The starting design is a 114-residue nanobody aimed at a DUF4878 domain-containing protein from Chitinophagaceae. All complex structures here are predicted, and every binding outcome is judged by computation, with nothing measured.

The target sequence: MKKLALLLVASLPLFWACNSNDETSAQQGENDIDAARMFIRSALDGKWKDARRLIVQDPVNVEDLETAERMADRRDALTQRNYREAQITIHDTRKVGDSVSIVTYSNTFKKQKDSVKVVRVGSQWLVDLKYSFPNTNAVQQ

The starting nanobody: QVQLVESGGGLVQAEGSLRLSCLVSGDISDVYSMGWYRQAPGKQREFVARILRGDITDYADSVRGRFTISKDNSKKTLYLQMGSLQPEDTAVYYCRLRKDPEYWGQGTQVTVSS

Co-folded model of the target and the binder:
Amino acid sequence: MKKLALLLVASLPLFWACNSNDETSAQQGENDIDAARMFIRSALDGKWKDARRLIVQDPVNVEDLETAERMADRRDALTQRNYREAQITIHDTRKVGDSVSIVTYSNTFKKQKDSVKVVRVGSQWLVDLKYSFPNTNAVQQ
Amino acid sequence: QVQLVESGGGLVQAEGSLRLSCLVSGDISDVYSMGWYRQAPGKQREFVARILRGDITDYADSVRGRFTISKDNSKKTLYLQMGSLQPEDTAVYYCRLRKDPEYWGQGTQVTVSS
């Protein structure tokens, strides 16, 4: 009696649901909050290549990010570690139509609330640094 | 329209100093940044220093501590004070203003002899 249940490849449903394409999409902001959080995390971690992919690609945004990177690289090692260890809290999202959101956030190191603008460009949500830079607390002390 | 005119370049001995000026004419409203770039023979143009909105200054690592960028809004003039000059600082120095679009001066030659 019983049993060799040879089963069916339980992997089939999970394979389709967990395709690597979903992981690739997760590297880009799929919504306004994700875009903001991914950018803020990348900046706190000093991962400026990742941050670069998450901003609007106009020359002013690129210049603002380059300045932020240089300022962050000049921080001492303890300060850099404190930013890397900080947790992000999203407090509020103010939507302006279908394509602009202002995301209010803080981190457990600096604790001050700040805002970041994200905009939809095609199918992606990207950070527009022109809204808050150079007055972003993540760059200034 | 905006026009930029650099001056103050020249020949100077190593460890010497120069002050570059950039006179800006035309509409200067809505400026994102003003800065200095340089290009040595056979090299790509490279960033030297800039002033962003909120008067935040930024410097390339190779010049930080030796060069100082400043501006005088009443004179519409951007300055670059260059100290402790080395032969590696030899280049054409360009003033840039970015307001969308960006504007460039024609450059001023700085030559540092050993």
């Amino acid at each position: 009696m019983k049993k060799l249940a040879l089963l069916l490849v339980a992997s089939l449903p999970l394979f389709w649901a967990c395709n690597s394409n979903d992981e690739t999409s997760a590297q880009q902001g799929e919504n306004d909050i994700d875009a903001a959080r991914m950018f803020i995390r990348s900046a706190l971690d000093g991962k400026w290549k990742d941050a670069r992919r998450l901003i609007v690609q106009d020359p002013v945004n690129v210049e603002d990010l380059e300045t932020a990177e240089r300022m962050a690289d000049r921080r001492d090692a303890l300060t850099q570690r404190n930013y890397r260890e900080a947790q992000i809290t999203i407090h509020d999202t103010r939507k302006v139509g279908d394509s602009v959101s202002i995301v209010t956030y803080s981190n457990t190191f600096k604790k001050q609330k700040d805002s970041v603008k994200v905009v939809r460009v095609g199918s992606q949500w990207l950070v527009d640094l022109k809204y808050s830079f150079p007055n972003t607390n993540a760059v200034q002390q | 329209q905006v026009q930029l005119v650099e001056s103050g370049g020249g020949l100077v001995q190593a460890e010497g100093s120069l002050r570059l000026s950039c006179l800006v004419s035309g509409d200067i409203s809505d400026v994102y940044s003003m800065g200095w770039y340089r290009q040595a023979p056979g090299k790509q143009r490279e960033f030297v220093a800039r002033i962003l909105r909120g008067d935040i200054t930024d410097y390339a690592d190779s010049v930080r501590g030796r060069f100082t960028i400043s501006k005088d809004n009443s004179k519409k003039t951007l300055y670059l004070q260059m100290g402790s000059l080395q032969p590696e600082d030899t280049a054409v120095y360009y003033c840039r203003l970015r307001k969308d679009p960006e504007y460039w001066g024609q450059g001023t030659q700085v030559t540092v002899s050993s």

Residues are numbered sequentially along each chain, without an antibody numbering scheme. The nanobody lies along a helical stretch of the target that is acidic at one end (Glu63, Asp64, Glu66) and basic at the other (Arg70, Arg74). Binder arginines face the acids, binder aspartates face the bases, and CDR2 also reaches a target loop at Phe133 and Pro134. This design is the first running best.

## R50K/L52Q

In the binder's CDR2, Arg50 forms salt bridges with the target's Glu63 and Glu66 and a hydrogen bond with Thr67, while Leu52 rests against Thr67 and Phe133. Would R50K/L52Q be an upgrade for predicted binding?

No, a large downgrade, with no reliable pose. Lysine has fewer hydrogen-bonding options than arginine, and glutamine puts a polar group against an aromatic ring. Either could be responsible.

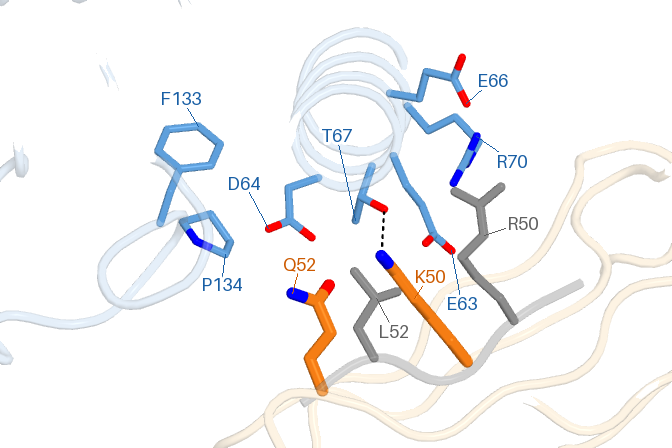
R50K/L52Q near the target's Glu63, Thr67 and Phe133, with old side chains gray, new ones orange and target residues blue. Dashes in these pictures mark polar contacts in a single prediction; the description keeps to bonds found in a majority of the models.

## S33G/L52G

The binder's Ser33, in CDR1, hydrogen-bonds to the target's Glu63, and Leu52 covers Thr67 and Phe133. Claim: S33G/L52G is a better binder in the model. Agree or disagree?

Disagree; it is predicted to bind far worse, and it finds no dependable placement. Two glycines remove both side chains and loosen the backbone, probably leaving a hollow over the target's Phe133.

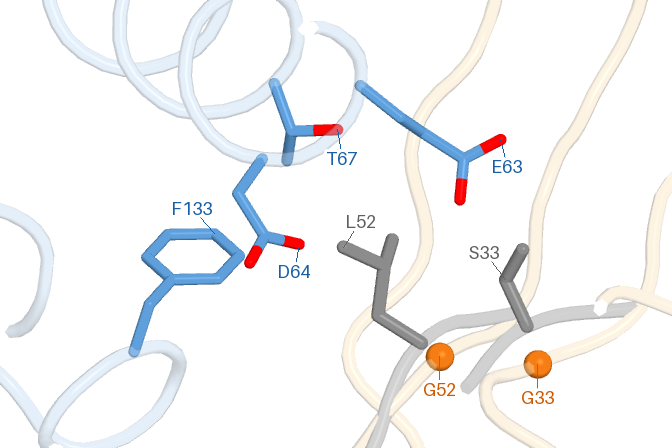
S33G/L52G overlaid on the earlier pose, beside the target's Glu63, Thr67 and Phe133.

## D58E

The binder's Asp58, in CDR2, hydrogen-bonds to the target's Thr67 and pairs with both Arg70 and Arg74. What is the predicted binding outcome of D58E?

A large reduction, leaving no trustworthy complex. Glutamate keeps the charge and adds just one methylene, which suggests that this site needs its carboxylate at a precise distance from the backbone.

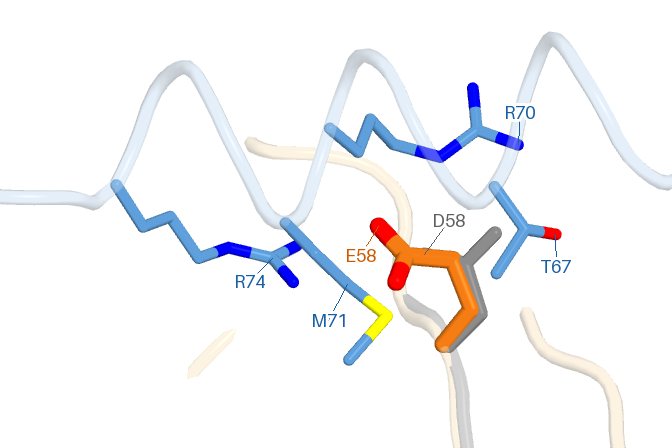
D58E overlaid on the earlier pose, with the target's Thr67, Arg70 and Arg74.

## L52E/G54N

The binder's Leu52 sits on the target's Thr67 and Phe133, while its CDR2 neighbor Gly54 makes no lasting contact. Is predicted binding weaker or stronger with L52E/G54N?

Much weaker, and the docking is uncertain. A charge is costly to bury against phenylalanine, and asparagine may disturb the loop's turn. Every replacement of Leu52 so far has had a partner, so its importance is an inference.

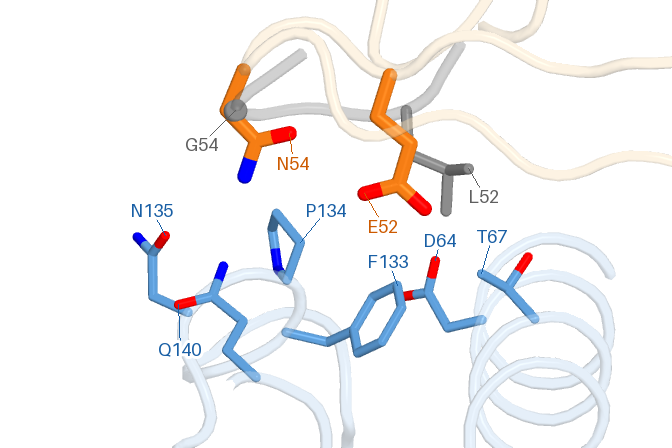
L52E/G54N overlaid on the earlier pose, near the target's Asp64, Thr67, Phe133 and Pro134.

## Y32K/S33A

In CDR1, the binder's Tyr32 leans on the target's Val60 and Lys130, and Ser33 bonds to Glu63. True or false: Y32K/S33A is predicted to bind less tightly than the running best.

False; it is predicted to bind more tightly and becomes the running best. Lys32 only grazes the target's Lys130 and Tyr131, and Ala33 holds no contact, but the nanobody shifts. Its framework Tyr37 now hydrogen-bonds to the target's Glu63, Arg50 gains a salt bridge with Asp64 and escapes the like charge of Arg70, and Leu52 trades Thr67 for Pro134. The gain seems to come from this reseating, even though binder Asp61 loses target Arg74.

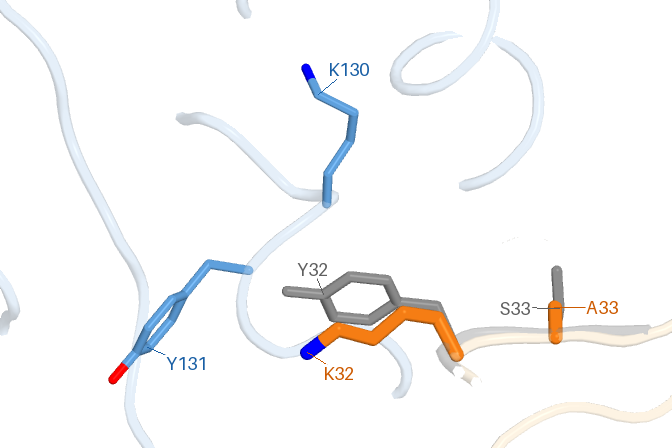
Y32K/S33A beside the target's Lys130 and Tyr131, with the old binder overlaid on the new pose.

## R98Q

The binder's Arg98, in CDR3, now lies against the target's Val60 and forms a salt bridge with Asp64. Is R98Q predicted to be deleterious to binding?

Yes, severely. Gln98 settles against the target's Phe133 and the pose moves. Binder Arg96 picks up Asp64, but Tyr37 loses its bond to target Glu63, and framework Phe47 leaves target Arg70. A neutral amide apparently cannot anchor CDR3 on this acidic patch.

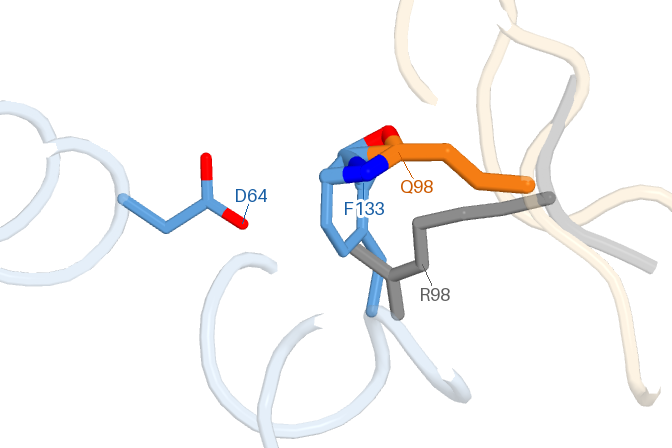
R98Q with the target's Asp64 and Phe133, the old binder overlaid on the new pose.

## Y59K/R98K

The binder's Tyr59, in CDR2, just brushes the target's Arg70, while Arg98 holds Val60 and Asp64. Would Y59K/R98K be an upgrade in the prediction?

No, a steep downgrade, without a credible pose. Lys59 would bring positive charge toward the target's arginines, and Lys98 lacks the broad guanidinium that met Asp64. The two effects cannot be separated here.

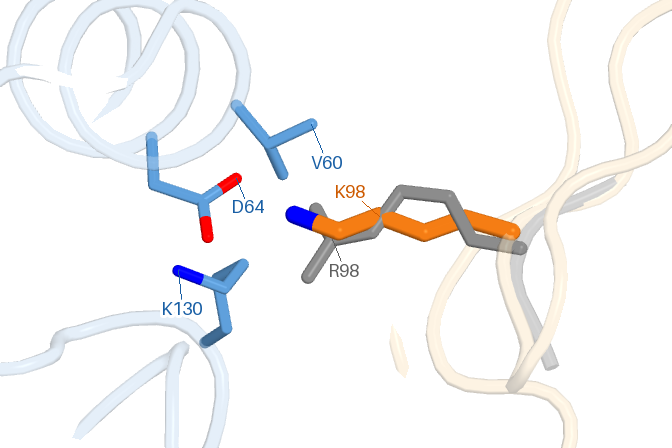
R98K overlaid on the earlier pose, near the target's Val60, Asp64 and Lys130.

## Y59E/K99R

The binder's Tyr59 makes only a glancing contact with the target's Arg70, and Lys99 in CDR3 has no regular partner. Claim: Y59E/K99R binds better than the running best. Agree or disagree?

Agree, it is predicted to bind better, and both substitutions are carried forward. Glu59 hydrogen-bonds through its backbone to the target's Arg74, and binder Asp58 and Asp61 both regain salt bridges with that arginine. Arg99 still holds no contact. Extra negative charge plausibly draws in the basic end of the helix, though neither substitution is tested alone.

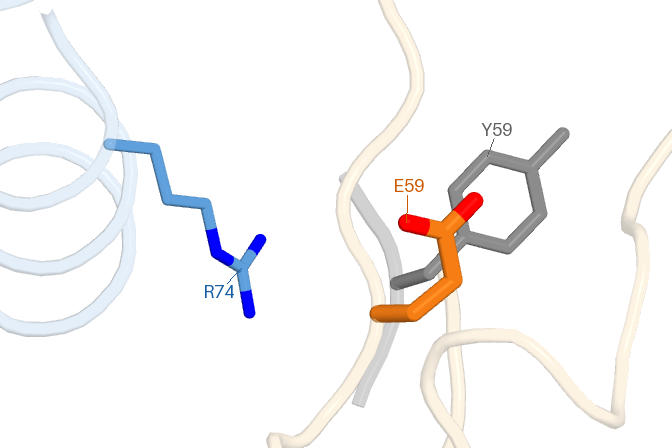
Y59E next to the target's Arg74.

## R53S/D58Q

The binder's Arg53, in CDR2, skims the target's Pro134 and Asn135, while Asp58 engages Thr67, Arg70 and Arg74. What does R53S/D58Q do to modelled binding?

It reduces it sharply, and no convincing pose emerges. Glutamine is both longer than aspartate and uncharged, so it cannot form either salt bridge. That is the likelier cause, given how lightly Arg53 touches.

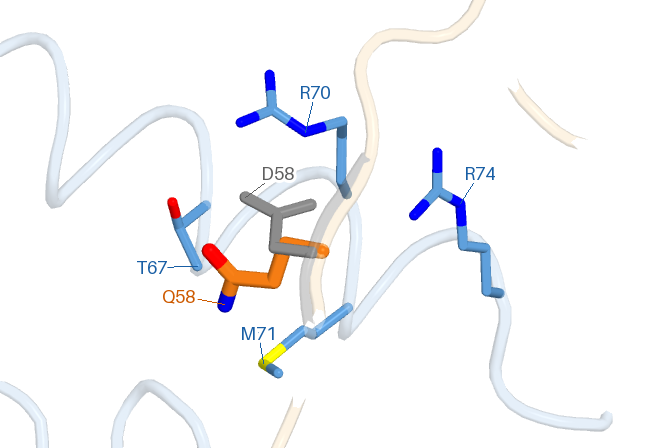
D58Q overlaid on the earlier pose, among the target's Thr67, Arg70, Met71 and Arg74.

## R50H

The binder's Arg50 bridges to the target's Glu63 and Asp64, hydrogen-bonds to Thr67 and lies against Phe133. Is predicted binding weaker or stronger with R50H?

Stronger, and this is the new running best. His50 simply rests on the target's Thr67, which binder Asp58 gives up, while Arg98 gains contact with target Phe133. Losing two salt bridges looks costly, but binder Arg96 and Arg98 already serve those acids. A compact ring may relieve crowding among the three arginines and let Arg98 settle.

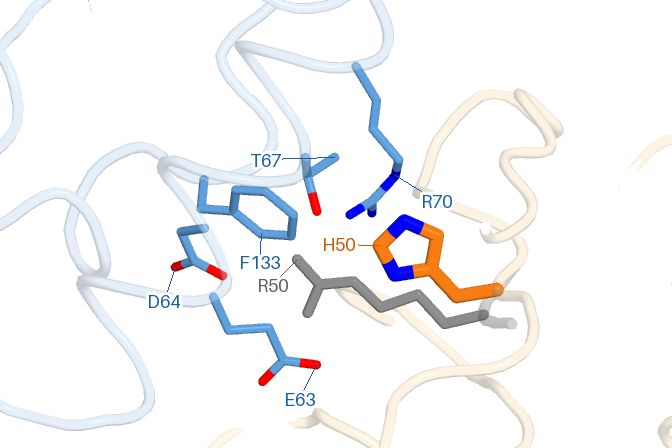
R50H with the target's Glu63, Asp64, Thr67 and Phe133.

## D58Q/R98N

The binder's Asp58 pairs with the target's Arg70 and Arg74, and Arg98 pairs with Asp64 while touching Phe133. True or false: D58Q/R98N binds less tightly in the model.

True, far less tightly, with no well-defined complex. Neutral amides replace charges at both ends of the interface, which probably removes two anchors at once.

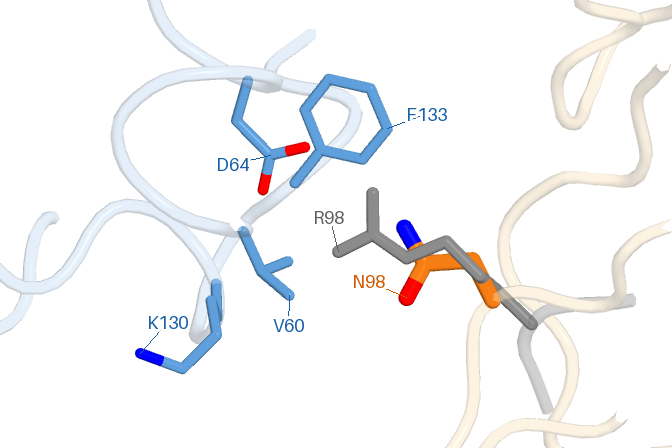
R98N overlaid on the earlier pose, near the target's Val60, Asp64 and Phe133.

## D58E/R96K

The binder's Asp58 holds the target's Arg70 and Arg74, and Arg96 in CDR3 forms a salt bridge with Glu63. Is D58E/R96K deleterious to predicted binding?

Yes, strongly, and the pose cannot be trusted. Both charges survive, but their geometry changes. D58E alone did similar damage to the starting design, so this result says little about Lys96.

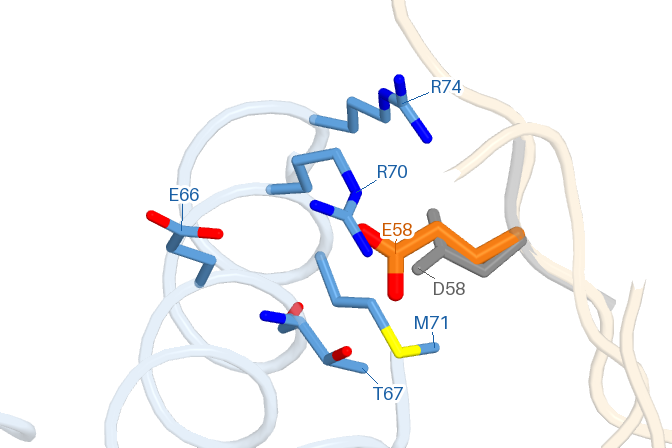
D58E overlaid on the earlier pose, with the target's Thr67, Arg70 and Arg74.

## R53Y/R96Y

The binder's Arg53 now rests on the target's Pro134, and Arg96 pairs with Glu63. Suppose both become tyrosine: would R53Y/R96Y be a predicted upgrade?

No, a major downgrade that yields no reliable docking. Tyrosine can stack well on proline, but at position 96 it puts a rigid, neutral ring where a salt bridge was. That seems the greater liability, although the pair leaves it unproven.

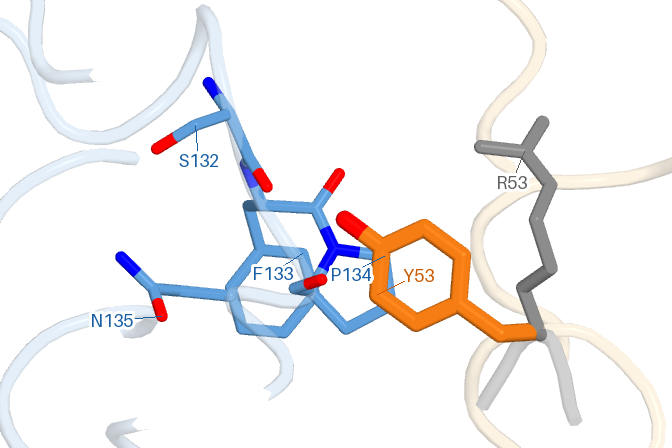
R53Y overlaid on the earlier pose, by the target's Phe133, Pro134 and Asn135.

## R96K/R98T

The binder's Arg96 and Arg98 pair with the target's Glu63 and Asp64 respectively, and Arg98 also touches Phe133. Claim: R96K/R98T improves on the running best. Agree or disagree?

Disagree; predicted binding is far worse. Lys96 keeps its salt bridge, but Thr98 sits by the target's Val60 and hydrogen-bonds to Glu63. The nanobody shifts, separating its Tyr37 from target Glu63 and its Lys32 from the backbone of target Lys130. Threonine appears too short and too neutral to do the job of Arg98.

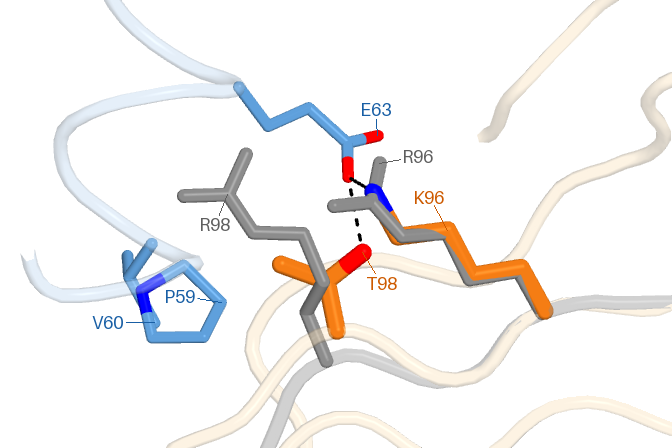
R96K/R98T near the target's Val60 and Glu63, with the old binder overlaid on the new pose.

## A33M

The binder's Ala33 lies at the very edge of contact with the target's Phe133. What is the computed binding outcome of A33M?

A reduction. Met33 finds no stable contact, and binder Arg98 loses its hold on Phe133. The larger side chain may crowd its neighbors without reaching anything useful.

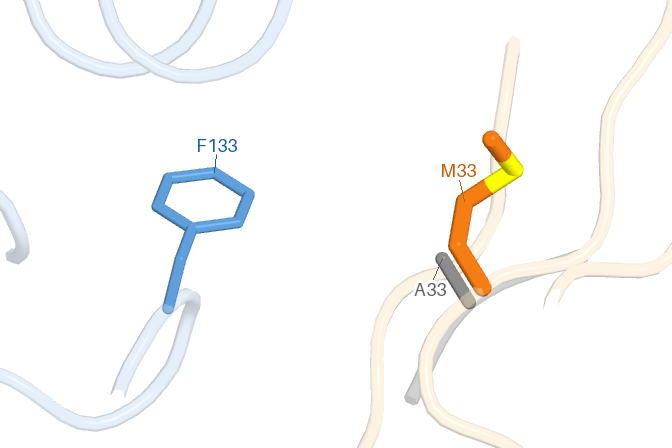
A33M beside the target's Phe133.

## K32Y/H50R

The binder's Lys32 hydrogen-bonds to the backbone of the target's Lys130, and His50 rests on Thr67. Is predicted binding weaker or stronger with K32Y/H50R, which restores two starting residues?

Much weaker. Tyr32 bonds to the target's Asp64 and touches Lys130, and Arg50 recovers its bonds to Glu63, Asp64 and Thr67. Binder Arg98, however, loses target Phe133. The added polar contacts do not explain the drop, but the lost packing may contribute.

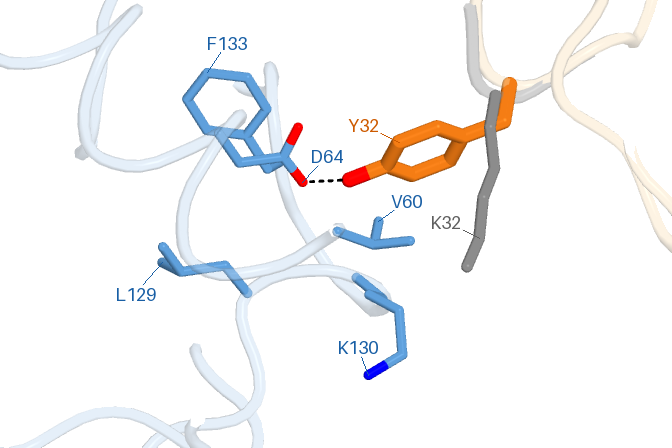
K32Y near the target's Val60, Asp64, Lys130 and Phe133, with the old binder overlaid on the new pose.

## H50S/R96K

The binder's His50 sits against the target's Thr67, and Arg96 pairs with Glu63. True or false: H50S/R96K is expected to bind less tightly than the running best.

True, and by a wide margin. Ser50 makes no steady contact, while Lys96 keeps its salt bridge. Binder Lys32 and Arg98 turn toward the target's acids, and contacts with target Lys130, Phe133 and Pro134 disappear. Serine may leave a gap, though Lys96 could share the blame.

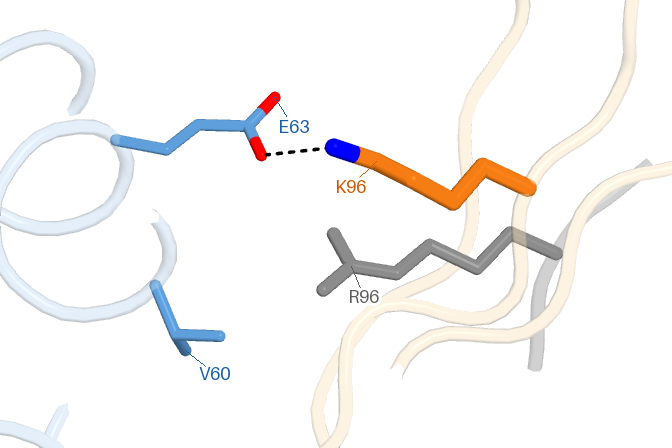
R96K with the target's Val60 and Glu63.

## K32Y

The binder's Lys32 donates a hydrogen bond to the backbone of the target's Lys130. Is K32Y on its own predicted to be deleterious?

Yes, though less so than when paired with H50R. Tyr32 holds no contact, and binder Arg98 again comes off target Phe133. This isolates a benefit of lysine in the current design, probably because its flexible chain can reach the target's backbone.

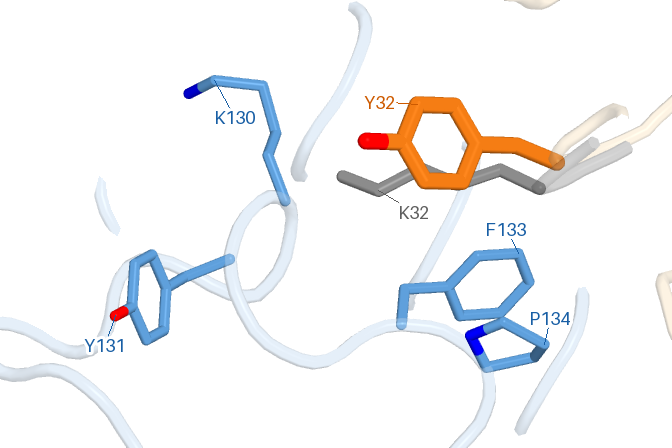
K32Y near the target's Lys130, Tyr131 and Phe133.

## What the target wants

The best design overall carries Y32K/S33A/R50H/Y59E/K99R. It has a confidently modelled interface and is predicted to bind far better than the start.

Its sequence: QVQLVESGGGLVQAEGSLRLSCLVSGDISDVKAMGWYRQAPGKQREFVAHILRGDITDEADSVRGRFTISKDNSKKTLYLQMGSLQPEDTAVYYCRLRRDPEYWGQGTQVTVSS

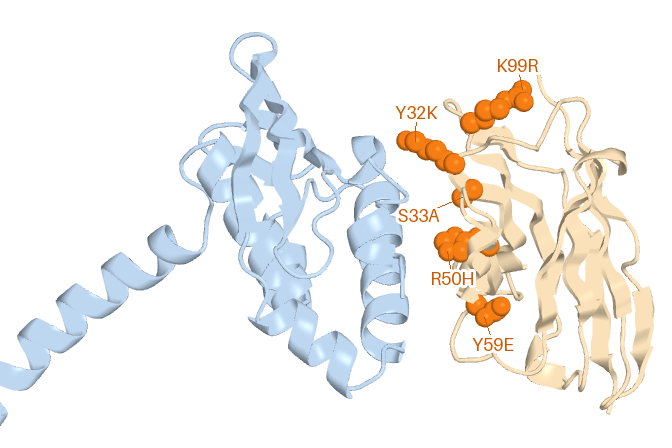
The whole final complex, with the target pale blue, the binder pale orange and side chains that differ from the start as orange spheres.

The predictions favor a binder that matches both charged ends of the target's helix. At the basic end, Arg70 and Arg74 want a short aspartate at binder position 58, supported by acids at 59 and 61, with Phe47 against Arg70. At the acidic end, Glu63 and Asp64 are best served by binder Arg96 and Arg98, helped by Tyr37. The evidence is firmer for Arg98, since position 96 never changes alone.

Elsewhere, fit seems to count for more than charge. The models favor a compact histidine at binder position 50 over target Thr67, a small alanine at 33, and a lysine at 32 reaching the backbone of target Lys130. Binder Leu52, Arg53 and Arg98 cover the target's Phe133 and Pro134, while Ile56 meets Met71.

The predictions argue against lengthening or neutralizing Asp58, replacing Arg98, adding bulk at 33 and, more tentatively, making position 52 polar or tiny. They also warn against chasing extra salt bridges at the expense of packing on the target's Phe133.